Client: The target is the EIIA component of an N-acetylglucosamine/galactosamine PTS from Lactobacillaceae, and the binder is a nanobody. Both chains are numbered sequentially from their first residue.
Target sequence: MQIIVTGHGQFGTGIESTVKLLAGSIKNVKYIDFTSEMNEDDLAERFASILKKDFHAVFFCDLVGGTPYKQAVLKKDKYDIAVVGGCNVGSLLEIGLQTDLTIATDVHEIAHKLIAATKVGAREFGTYQTQNTASGEDGI
Starting nanobody, the first baseline: EVQLVESGGGQVETGGSLRLSCQASGSTDSIAFTAWFRQRPGKEREFVATIGNLNGITTYGSSVKGRFTISRDNAKSTVYLQMNSLKPEDTAVYYCYALAVGVISWGQGTQVTVSS

Computed backbone of the complex, before any changes:
């Protein structure tokens, strides 16, 4: 299976740049931008092209209800798809580096894991139970 | 909370080998992955290697692939970086870090110096 990170502007390639910095790469993750030069048919063709290579996908979209999200939902009748909004780079790293996507088979299990990790990763300073934080800013 | 302590840095001749250790303490069961970066003198930070906590899947930077091996010992909560066929270009400060429950923890770094 694959994860398709997609969103408005350079959201997809922006997330990719963070992944490159922090982890080098994540196997079977694709990054697709919906830029101002594209219409929804252009995006739908990009999705179809990627899905022909692997029919099993989790779409990890920037926003629920945006064009990338809606175009991903339209692919569910032909492909084995889970669609998630509210993409977060932290959850992508955690789940993408813990899971072998080349052998994973349940797109909904991966979608649920991404959602759970995203919710946990969204925190205000000082609102977590132990208040322990990473020391030293220069390590990354 | 996760704390990381790096060790095993030092000076070695070209072609030599060195093993770095990254020992984790605290809530180590929550670690998603551990990674190594390095910073060479006057250069940008460079990704070196990762290991996934549960799946053991490894990823390597192109400059170290085939020479370096990342591994883990769960009983010791320690991740290792075995560095073989060392070159002067591998001279750097090596940092480990881990992601756990949305929080990055990292060590202070360990110096590796490869002399010609």
């Amino acid at each position: 299976m694959q994860i398709i990170v997609t969103g408005h502007g350079q959201f997809g390639t922006g997330i990719e740049s963070t992944v490159k910095l922090l982890a080098g790469s994540i196997k079977n993750v694709k990054y697709i931008d919906f830029t101002s030069e594209m219409n929804e048919d252009d995006l739908a063709e990009r999705f179809a092209s990627i899905l022909k290579k692997d029919f099993h996908a989790v779409f990890f979209c920037d926003l629920v209800g945006g064009t990338p999200y809606k175009q991903a939902v339209l692919k569910k009748d032909k492909y084995d798809i889970a669609v998630v909004g509210g993409c977060n780079v932290g959850s992508l790293l955690e789940i993408g580096l813990q899971t072998d996507l080349t052998i994973a088979t349940d797109v909904h299990e991966i979608a649920h894991k991404l959602i759970a990790a995203t919710k946990v990763g969204a925190r205000e300073f000082g609102t977590y139970q132990t208040q322990n934080t990473a020391s030293g800013e220069d390590g990354i | 909370e996760v704390q990381l302590v790096e060790s095993g840095g030092g000076q070695v001749e070209t072609g030599g080998s060195l093993r770095l250790s990254c020992q984790a303490s605290g809530s180590t069961d929550s670690i998603a992955f551990t990674a190594w970066f390095r910073q060479r003198p006057g250069k940008e930070r460079e990704f070196v290697a990762t290991i996934g906590n549960l799946n053991g899947i490894t990823t390597y930077g192109s400059s170290v692939k085939g020479r370096f091996t990342i591994s883990r010992d769960n009983a010791k909560s320690t991740v290792y970086l075995q560095m073989n066929s060392l070159k002067p270009e591998d001279t750097a400060v090596y940092y480990c870090y881990a992601l756990a429950v949305g929080v990055i923890s990292w060590g202070q770094g360990t110096q590796v110096t490869v002399s010609s």

Consultant: Every structure and every binding effect discussed here comes from a prediction model; nothing is measured in a laboratory.

Client: Would the nanobody bind better or worse after p.Ile104Ser, in CDR3?

Consultant: Worse, according to the model, so the baseline stays. Ile104 has no lasting contact with the target, yet with Ser104 the model can't settle on how the binder sits. The contacts don't explain that. One inference is that this spot prefers a greasy side chain to a small polar one.

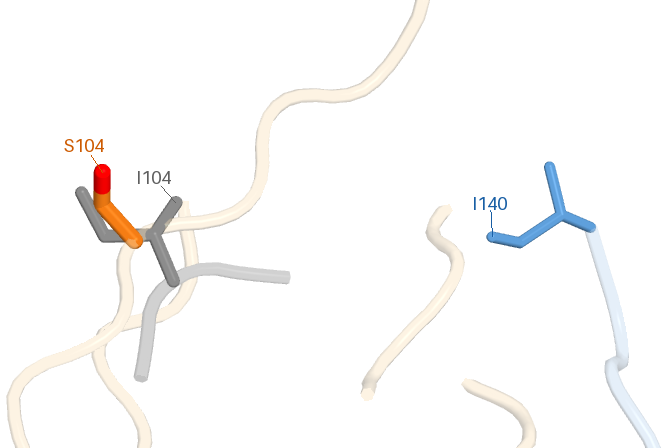
p.Ile104Ser, with the old side chain in gray, the new one in orange and target residue Ile140 in blue. The close-ups each come from a single predicted structure, whose polar contacts are dashed; some don't hold up in repeat predictions, and the text doesn't count them.

Client: Does p.Ser105Thr, also in CDR3, sacrifice binding strength?

Consultant: No, predicted strength is preserved, and the baseline is kept. Neither Ser105 nor Thr105 holds a lasting contact with the target. The two side chains are also alike, both small and carrying a hydroxyl, which probably explains why so little changes.

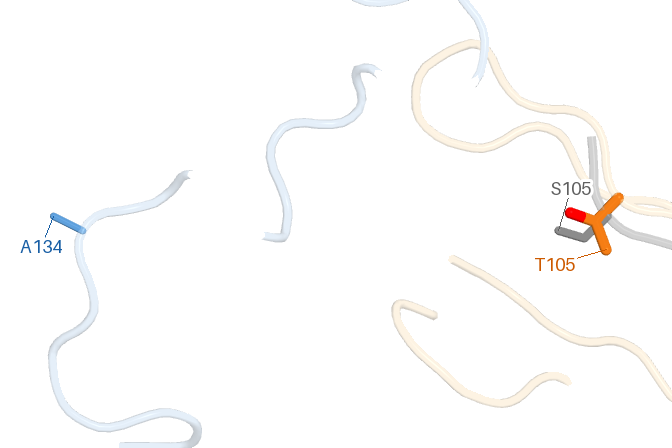
p.Ser105Thr, shown near target residue Ala134.

Client: Classify the effect of p.Leu54His/p.Tyr97Arg on binding, with one change in CDR2 and one in CDR3.

Consultant: Decreased, by prediction; the baseline stands. Leu54 only grazes the target's Gln98, but Tyr97 does more: its side chain hydrogen-bonds to the backbone of the target's Leu22 and rests against that residue. In the mutant neither new residue has a dependable placement. Swapping an aromatic ring for a charged chain beside Leu22 is a plausible cause, though the two changes aren't separated.

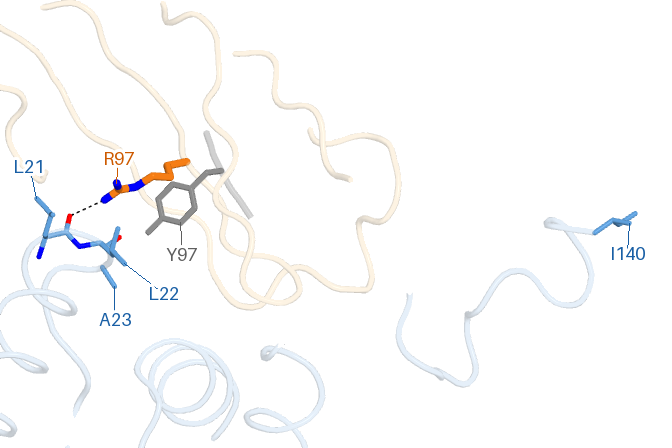
p.Tyr97Arg, with target residues Leu21, Leu22, Ala23 and Ile140.

Client: Would it bind better or worse after p.Gly52Val/p.Leu54Lys, both in CDR2?

Consultant: Better, the model predicts, and this mutant becomes the baseline. Gly52 has no side chain to offer and scarcely meets the target's Leu97, whereas Val52 sits firmly against it. Lys54 makes the same slight contact with Gln98 as Leu54 did. The binder's Asn55 loses its hydrogen bond to the backbone of Leu97, so the gain comes despite a loss. Greasy contact between Val52 and Leu97 is the likeliest reason, but Lys54 can't be ruled out.

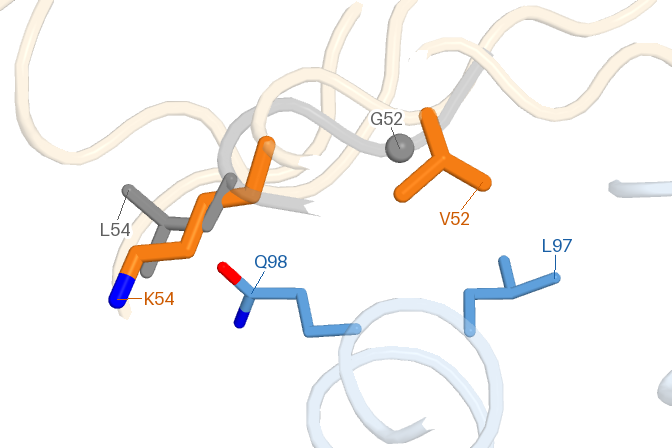
p.Gly52Val/p.Leu54Lys, with target residues Leu97 and Gln98.

Client: Does p.Thr50Arg, in CDR2, sacrifice binding strength?

Consultant: No, predicted strength improves, and Arg50 joins the baseline. Thr50 hydrogen-bonds to the backbone of the target's Ala23. Arg50 keeps that bond, adds one to the backbone of Ser25 and lies against Ala23, while the binder's Phe33 now touches Ala23 too. This is a single change, so the gain belongs to it. Arginine is long and rich in hydrogen-bonding groups, which probably lets it serve two places on this loop at once.

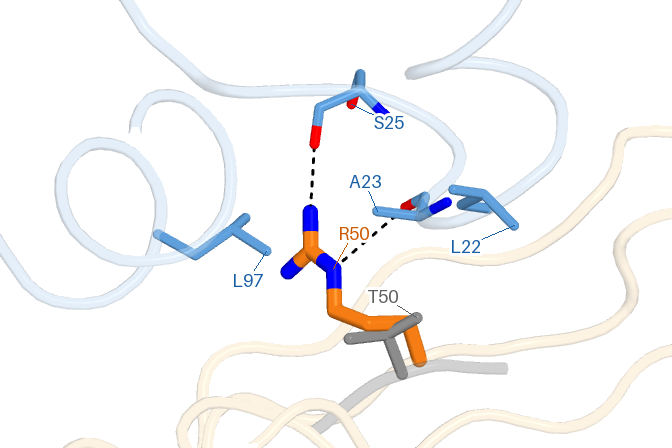
p.Thr50Arg, with target residues Leu22, Ala23, Ser25 and Leu97.

Client: Classify the effect of p.Phe33Ile/p.Arg50Tyr, in CDR1 and CDR2.

Consultant: Strongly decreased, by prediction, so the baseline is unchanged. Phe33 lies against the target's Ala23 and Leu97, and Arg50 holds the backbone of Ala23 and Ser25. With Ile33 and Tyr50 the model finds no dependable arrangement, so there are no new contacts to read. Losing an aromatic ring and a positive charge together may be the cause, but the shares are unknown.

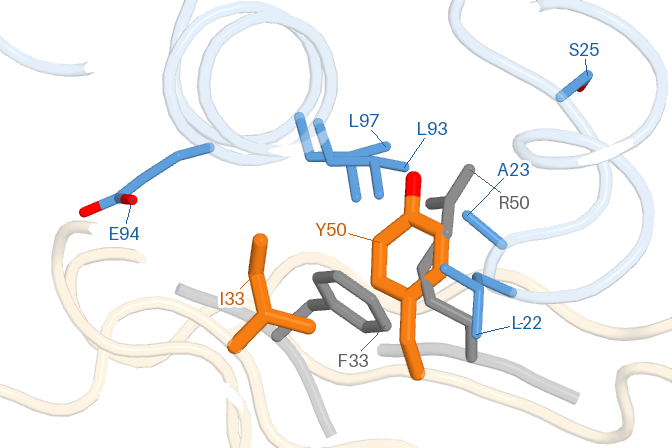
p.Phe33Ile/p.Arg50Tyr, with target residues Leu22, Ala23, Ser25, Leu93, Glu94 and Leu97.

Client: Would it bind better or worse after p.Phe33Leu/p.Ser105Gly, in CDR1 and CDR3?

Consultant: Much worse, as modelled, and the baseline stays. Phe33 again gives up its place against Ala23 and Leu97, and the mutant's position on the target is unresolved. Ser105 has no lasting contact to lose. Leucine is greasy but lacks the flat ring of phenylalanine, so the ring itself may matter here. Gly105 could still contribute, perhaps by loosening the loop.

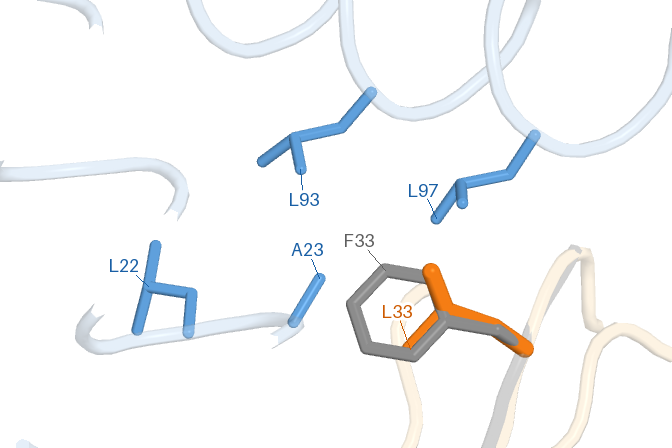
p.Phe33Leu, laid onto the earlier design's pose, with target residues Leu22, Ala23, Leu93 and Leu97.

Client: Does p.Ala35Ser/p.Tyr97Ser, in CDR1 and CDR3, sacrifice binding strength?

Consultant: No, strength is roughly preserved in the prediction, and the baseline is kept. Ser97 loses both the hydrogen bond and the packing that Tyr97 has at Leu22. Ser35, where Ala35 only grazes Leu22, gains a hydrogen bond to that same backbone. Phe33, Arg50 and Val52 also pick up contacts with Leu93, Leu97 and Gln98 respectively. One polar contact apparently stands in for another, so Tyr97 looks useful but replaceable.

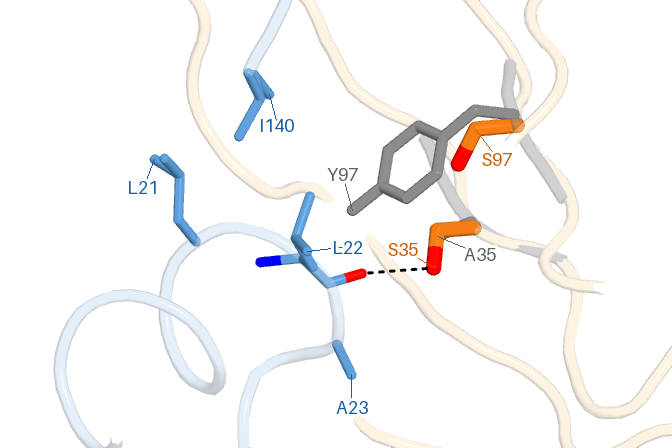
p.Ala35Ser/p.Tyr97Ser, with target residues Leu21, Leu22, Ala23 and Ile140.

Client: Classify the effect of p.Val101Arg/p.Ile104Leu, both in CDR3.

Consultant: Increased, by prediction, and both changes are carried forward. The backbone of residue 101 hydrogen-bonds to the target's Glu94 and Arg123 before and after. What Arg101 adds is side-chain contact with Val120. Leu104 now rests on Ile140, where Ile104 had no steady partner. More nonpolar contact is the probable reason, with the credit shared between the two.

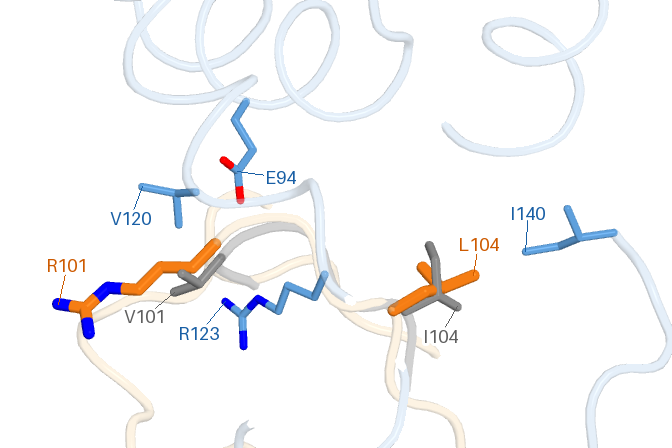
p.Val101Arg/p.Ile104Leu, with target residues Glu94, Val120, Arg123 and Ile140.

Client: Would it bind better or worse after p.Tyr97Leu/p.Leu99Arg, both in CDR3?

Consultant: Much worse, the model suggests; the baseline stays. Tyr97 bonds to and covers Leu22, while Leu99 packs against Leu93 and Glu94. Neither replacement can be placed with any certainty. Arg99 could in principle attract Glu94, but a charge is a poor substitute for a greasy side chain beside Leu93. That is an inference, and Leu97 on the binder may share the blame.

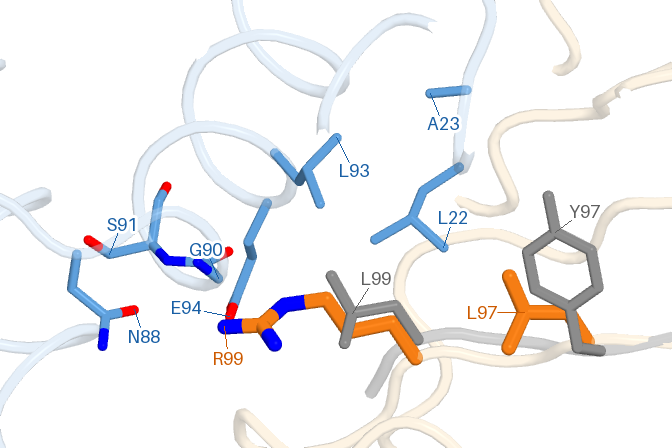
p.Tyr97Leu/p.Leu99Arg, with target residues Leu22, Ala23, Asn88, Gly90, Ser91, Leu93 and Glu94.

Client: Does p.Ala32His/p.Arg101Lys, in CDR1 and CDR3, sacrifice binding strength?

Consultant: Yes, a great deal is sacrificed in the prediction, and the baseline holds. His32 keeps Ala32's packing on Glu94 and Gln98 and adds hydrogen bonds to both. Lys101, however, loses the contact with Val120 and the backbone bond to Glu94, keeping only the one to Arg123. Nearby, Phe33 leaves Ala23, Leu99 leaves Glu94, and Gly102 loses its backbone bond to Glu94. The bulkier histidine may disturb its surroundings, but the contacts can't say which change does the harm.

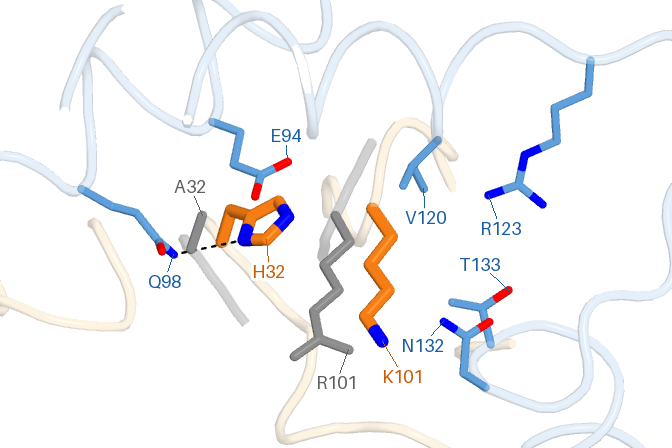
p.Ala32His/p.Arg101Lys, with target residues Glu94, Gln98, Val120, Arg123, Asn132 and Thr133.

Client: Classify the effect of p.Ala35Leu/p.Gly102His, in CDR1 and CDR3.

Consultant: Strongly decreased, by prediction, so nothing is carried forward. Ala35 just grazes Leu22, and Gly102 makes a backbone hydrogen bond to Glu94. Neither Leu35 nor His102 settles into a reliable position. Both changes put a large side chain where a tiny one sat, and lack of room is a reasonable guess.

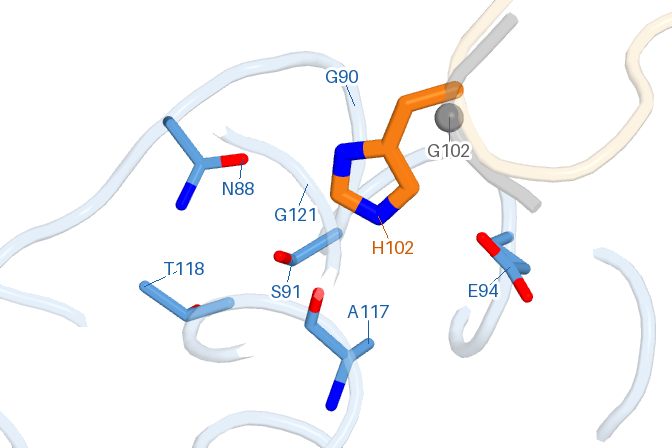
p.Gly102His, with target residues Asn88, Gly90, Ser91, Glu94, Ala117, Thr118 and Gly121.

Client: Would it bind better or worse after p.Arg50Thr/p.Arg101Gln, in CDR2 and CDR3?

Consultant: Much worse, in the model's estimate; the baseline remains. Thr50 only skims Leu22 and Ala23, without the hydrogen bonds Arg50 makes to Ala23 and Ser25. Gln101 keeps the backbone bonds to Glu94 and Arg123 but loses Val120, and Phe33 comes away from Ala23. Both replacements are shorter and uncharged, so lost reach is a likely factor, though its split between the two sites is unknown.

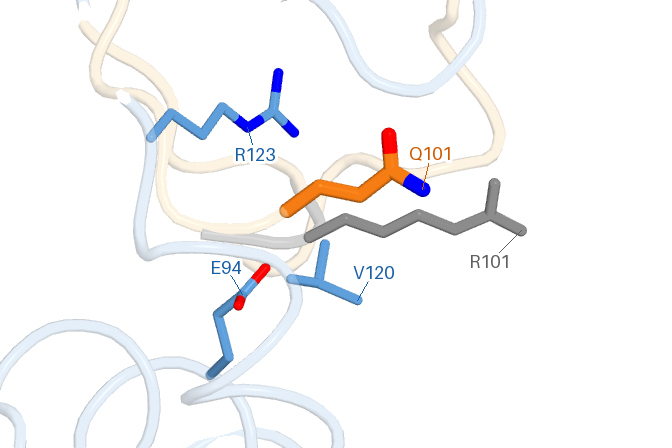
p.Arg101Gln, with target residues Glu94, Val120 and Arg123.

Client: Does p.Thr59Asp/p.Ala100Arg, in CDR2 and CDR3, sacrifice binding strength?

Consultant: No, predicted strength improves, and this mutant is the new baseline. Thr59 lightly brushes Ala23, Gly24 and Ser25. Asp59 hydrogen-bonds to Ser25, at both its backbone and its side chain. Arg100 touches Glu94 as lightly as Ala100 did, although its positive charge may suit that acidic neighbor. The new bonds make Asp59 the more visible contributor, but the changes aren't tested apart.

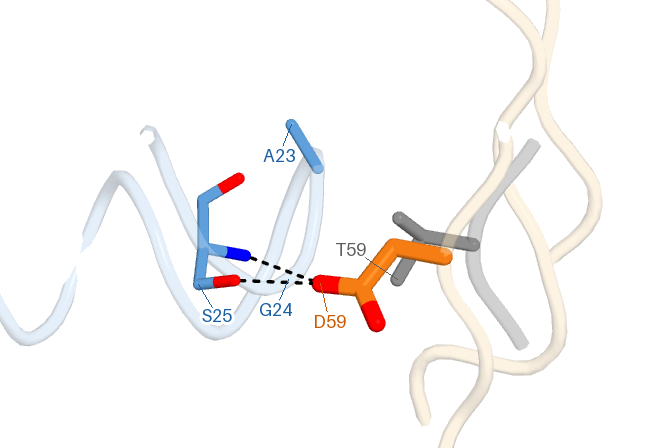
p.Thr59Asp, with target residues Ala23, Gly24 and Ser25.

Client: Classify the effect of p.Arg50Ser/p.Arg100Glu, in CDR2 and CDR3.

Consultant: Strongly decreased, by prediction, and the baseline stays. Ser50 still bonds to and packs on Ala23, but it no longer reaches the backbone of Ser25. Glu100 has the same faint contact with Glu94 as Arg100, now with two negative charges near each other. Shorter reach and charge repulsion both fit the drop, and neither is isolated.

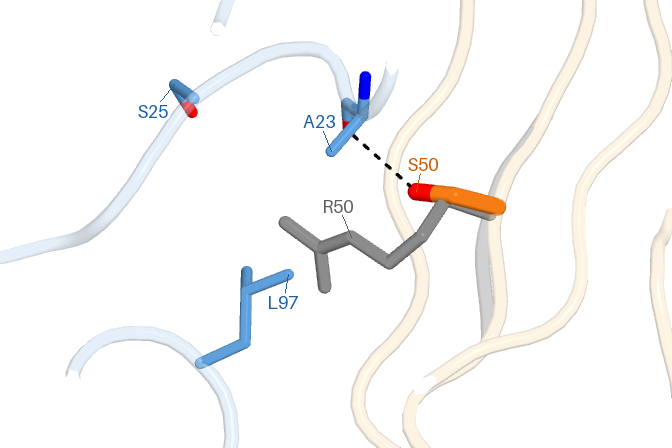
p.Arg50Ser, with target residues Ala23, Ser25 and Leu97.

Client: Would it bind better or worse after p.Arg50Leu/p.Gly102Glu, in CDR2 and CDR3?

Consultant: Much worse, as predicted, so the baseline is kept. Leu50 still covers Ala23 but makes no hydrogen bonds, and Asp59 loses its bond to the backbone of Ser25. Phe33 also leaves Ala23. Glu102 gains plenty: it packs on Gly90, Ser91, Ala117, Val120 and Gly121, bonds to the backbone of Ser91 and keeps its own backbone bond to Glu94. Those extra contacts evidently don't compensate, perhaps because a large side chain is costly in glycine's place.

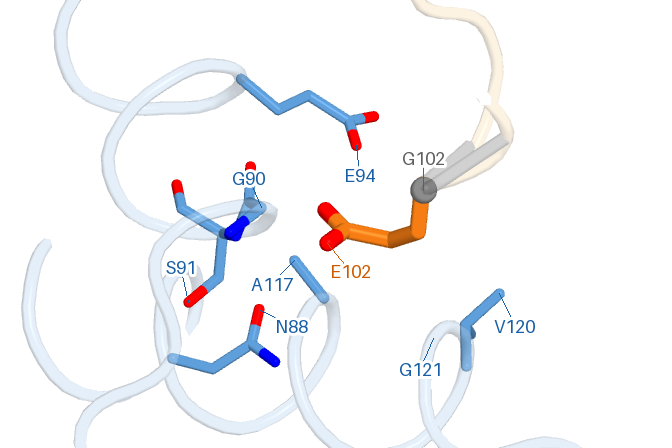
p.Gly102Glu, with target residues Asn88, Gly90, Ser91, Glu94, Ala117, Val120 and Gly121.

Client: Does p.Ile31Gln/p.Gly102Lys, in CDR1 and CDR3, sacrifice binding strength?

Consultant: Yes, heavily, in the prediction; the baseline stands. Residue 31 skims Gln98 either way. Lys102 packs on Gly90, Ser91, Glu94, Ala117 and Gly121, bonds to the backbone of Ala117 and keeps the backbone bond to Glu94. Phe33 gains Leu22, while Arg101 loses its backbone bond to Arg123. The contacts alone don't account for so large a fall. Since Lys102 carries the charge opposite to Glu94's, size again looks a likelier problem than charge.

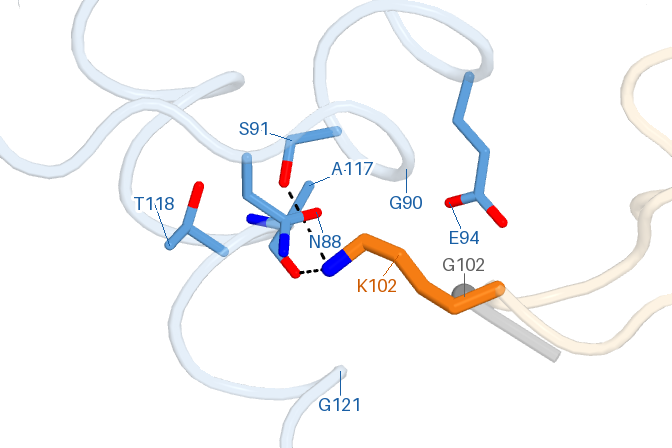
p.Gly102Lys, with target residues Asn88, Gly90, Ser91, Glu94, Ala117, Thr118 and Gly121.

Client: Classify the effect of p.Arg50Trp/p.Leu99His, in CDR2 and CDR3.

Consultant: Strongly decreased, by prediction, and the baseline is retained. Trp50 keeps the bond to Ala23 and packs on Ala23 and Leu97, but loses Ser25. His99 swaps Leu93 for Gly90 while staying on Glu94. The whole binder shifts: Phe37 gains Leu21 and Leu22, while Phe33 leaves Ala23, Phe47 leaves Leu22 and Asp59 loses the backbone of Ser25. A bulky ring may not replace arginine's reach, though His99 could equally drive the shift.

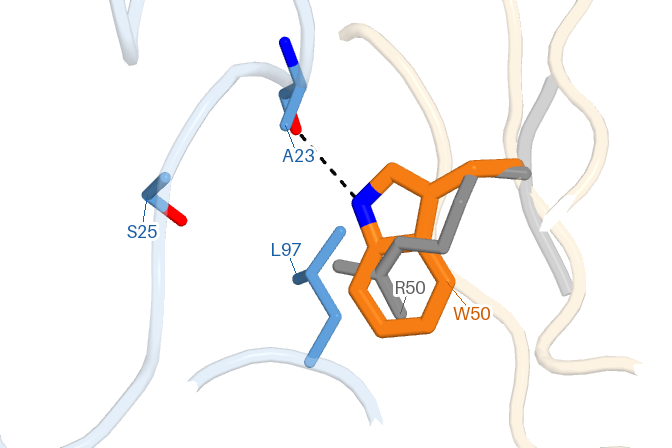
p.Arg50Trp, with target residues Ala23, Ser25 and Leu97.

Client: Which mutant is the overall best, and what does it contain?

Consultant: It is the baseline set by p.Thr59Asp/p.Ala100Arg, predicted to bind far better than the starting nanobody. It carries p.Thr50Arg, p.Gly52Val, p.Leu54Lys, p.Thr59Asp, p.Ala100Arg, p.Val101Arg and p.Ile104Leu.
Final sequence: EVQLVESGGGQVETGGSLRLSCQASGSTDSIAFTAWFRQRPGKEREFVARIVNKNGITDYGSSVKGRFTISRDNAKSTVYLQMNSLKPEDTAVYYCYALRRGVLSWGQGTQVTVSS

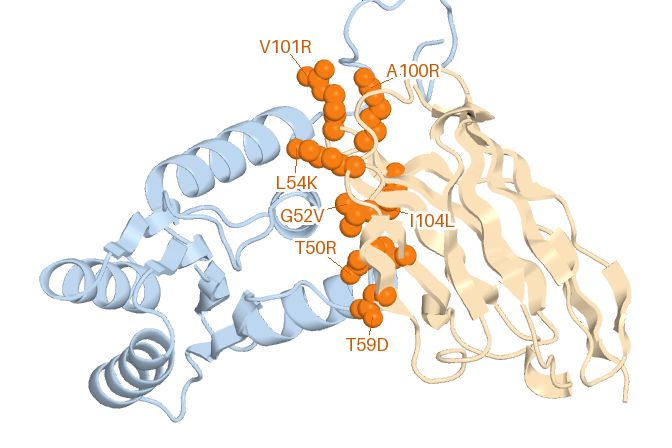
The whole final complex, with the target in pale blue, the binder in pale orange and the side chains that differ from the start as orange spheres.

Client: What does this target want from a binder?

Consultant: The predictions favor polar reach toward one loop and greasy contact along the neighboring helix. At the loop, Ala23 to Ser25, position 50 wants arginine. Its arrival helps on its own, and Tyr, Thr, Ser, Leu and Trp all fare far worse there, though always alongside another change. Asp59 appears to support it through Ser25.

Along the helix, Phe33 covers Ala23 and Leu97, and the model tolerates neither Ile nor Leu in the pairs tried. Val52 adds contact with Leu97 and Gln98, and Leu99 belongs against Leu93 and Glu94. Tyr97 suits Leu22, but serine is acceptable there when Ser35 accompanies it; Arg and Leu appear in losing pairs.

In CDR3, arginine at 101 is favored over Lys or Gln, and a greasy residue at 104 over serine, with leucine in the best design. Keep 102 as glycine: His, Glu and Lys all accompany large predicted losses, even when they add contacts. Avoid a negative charge at 100, close to Glu94, although that evidence comes from a pair. Above all, don't judge a change by its number of contacts alone.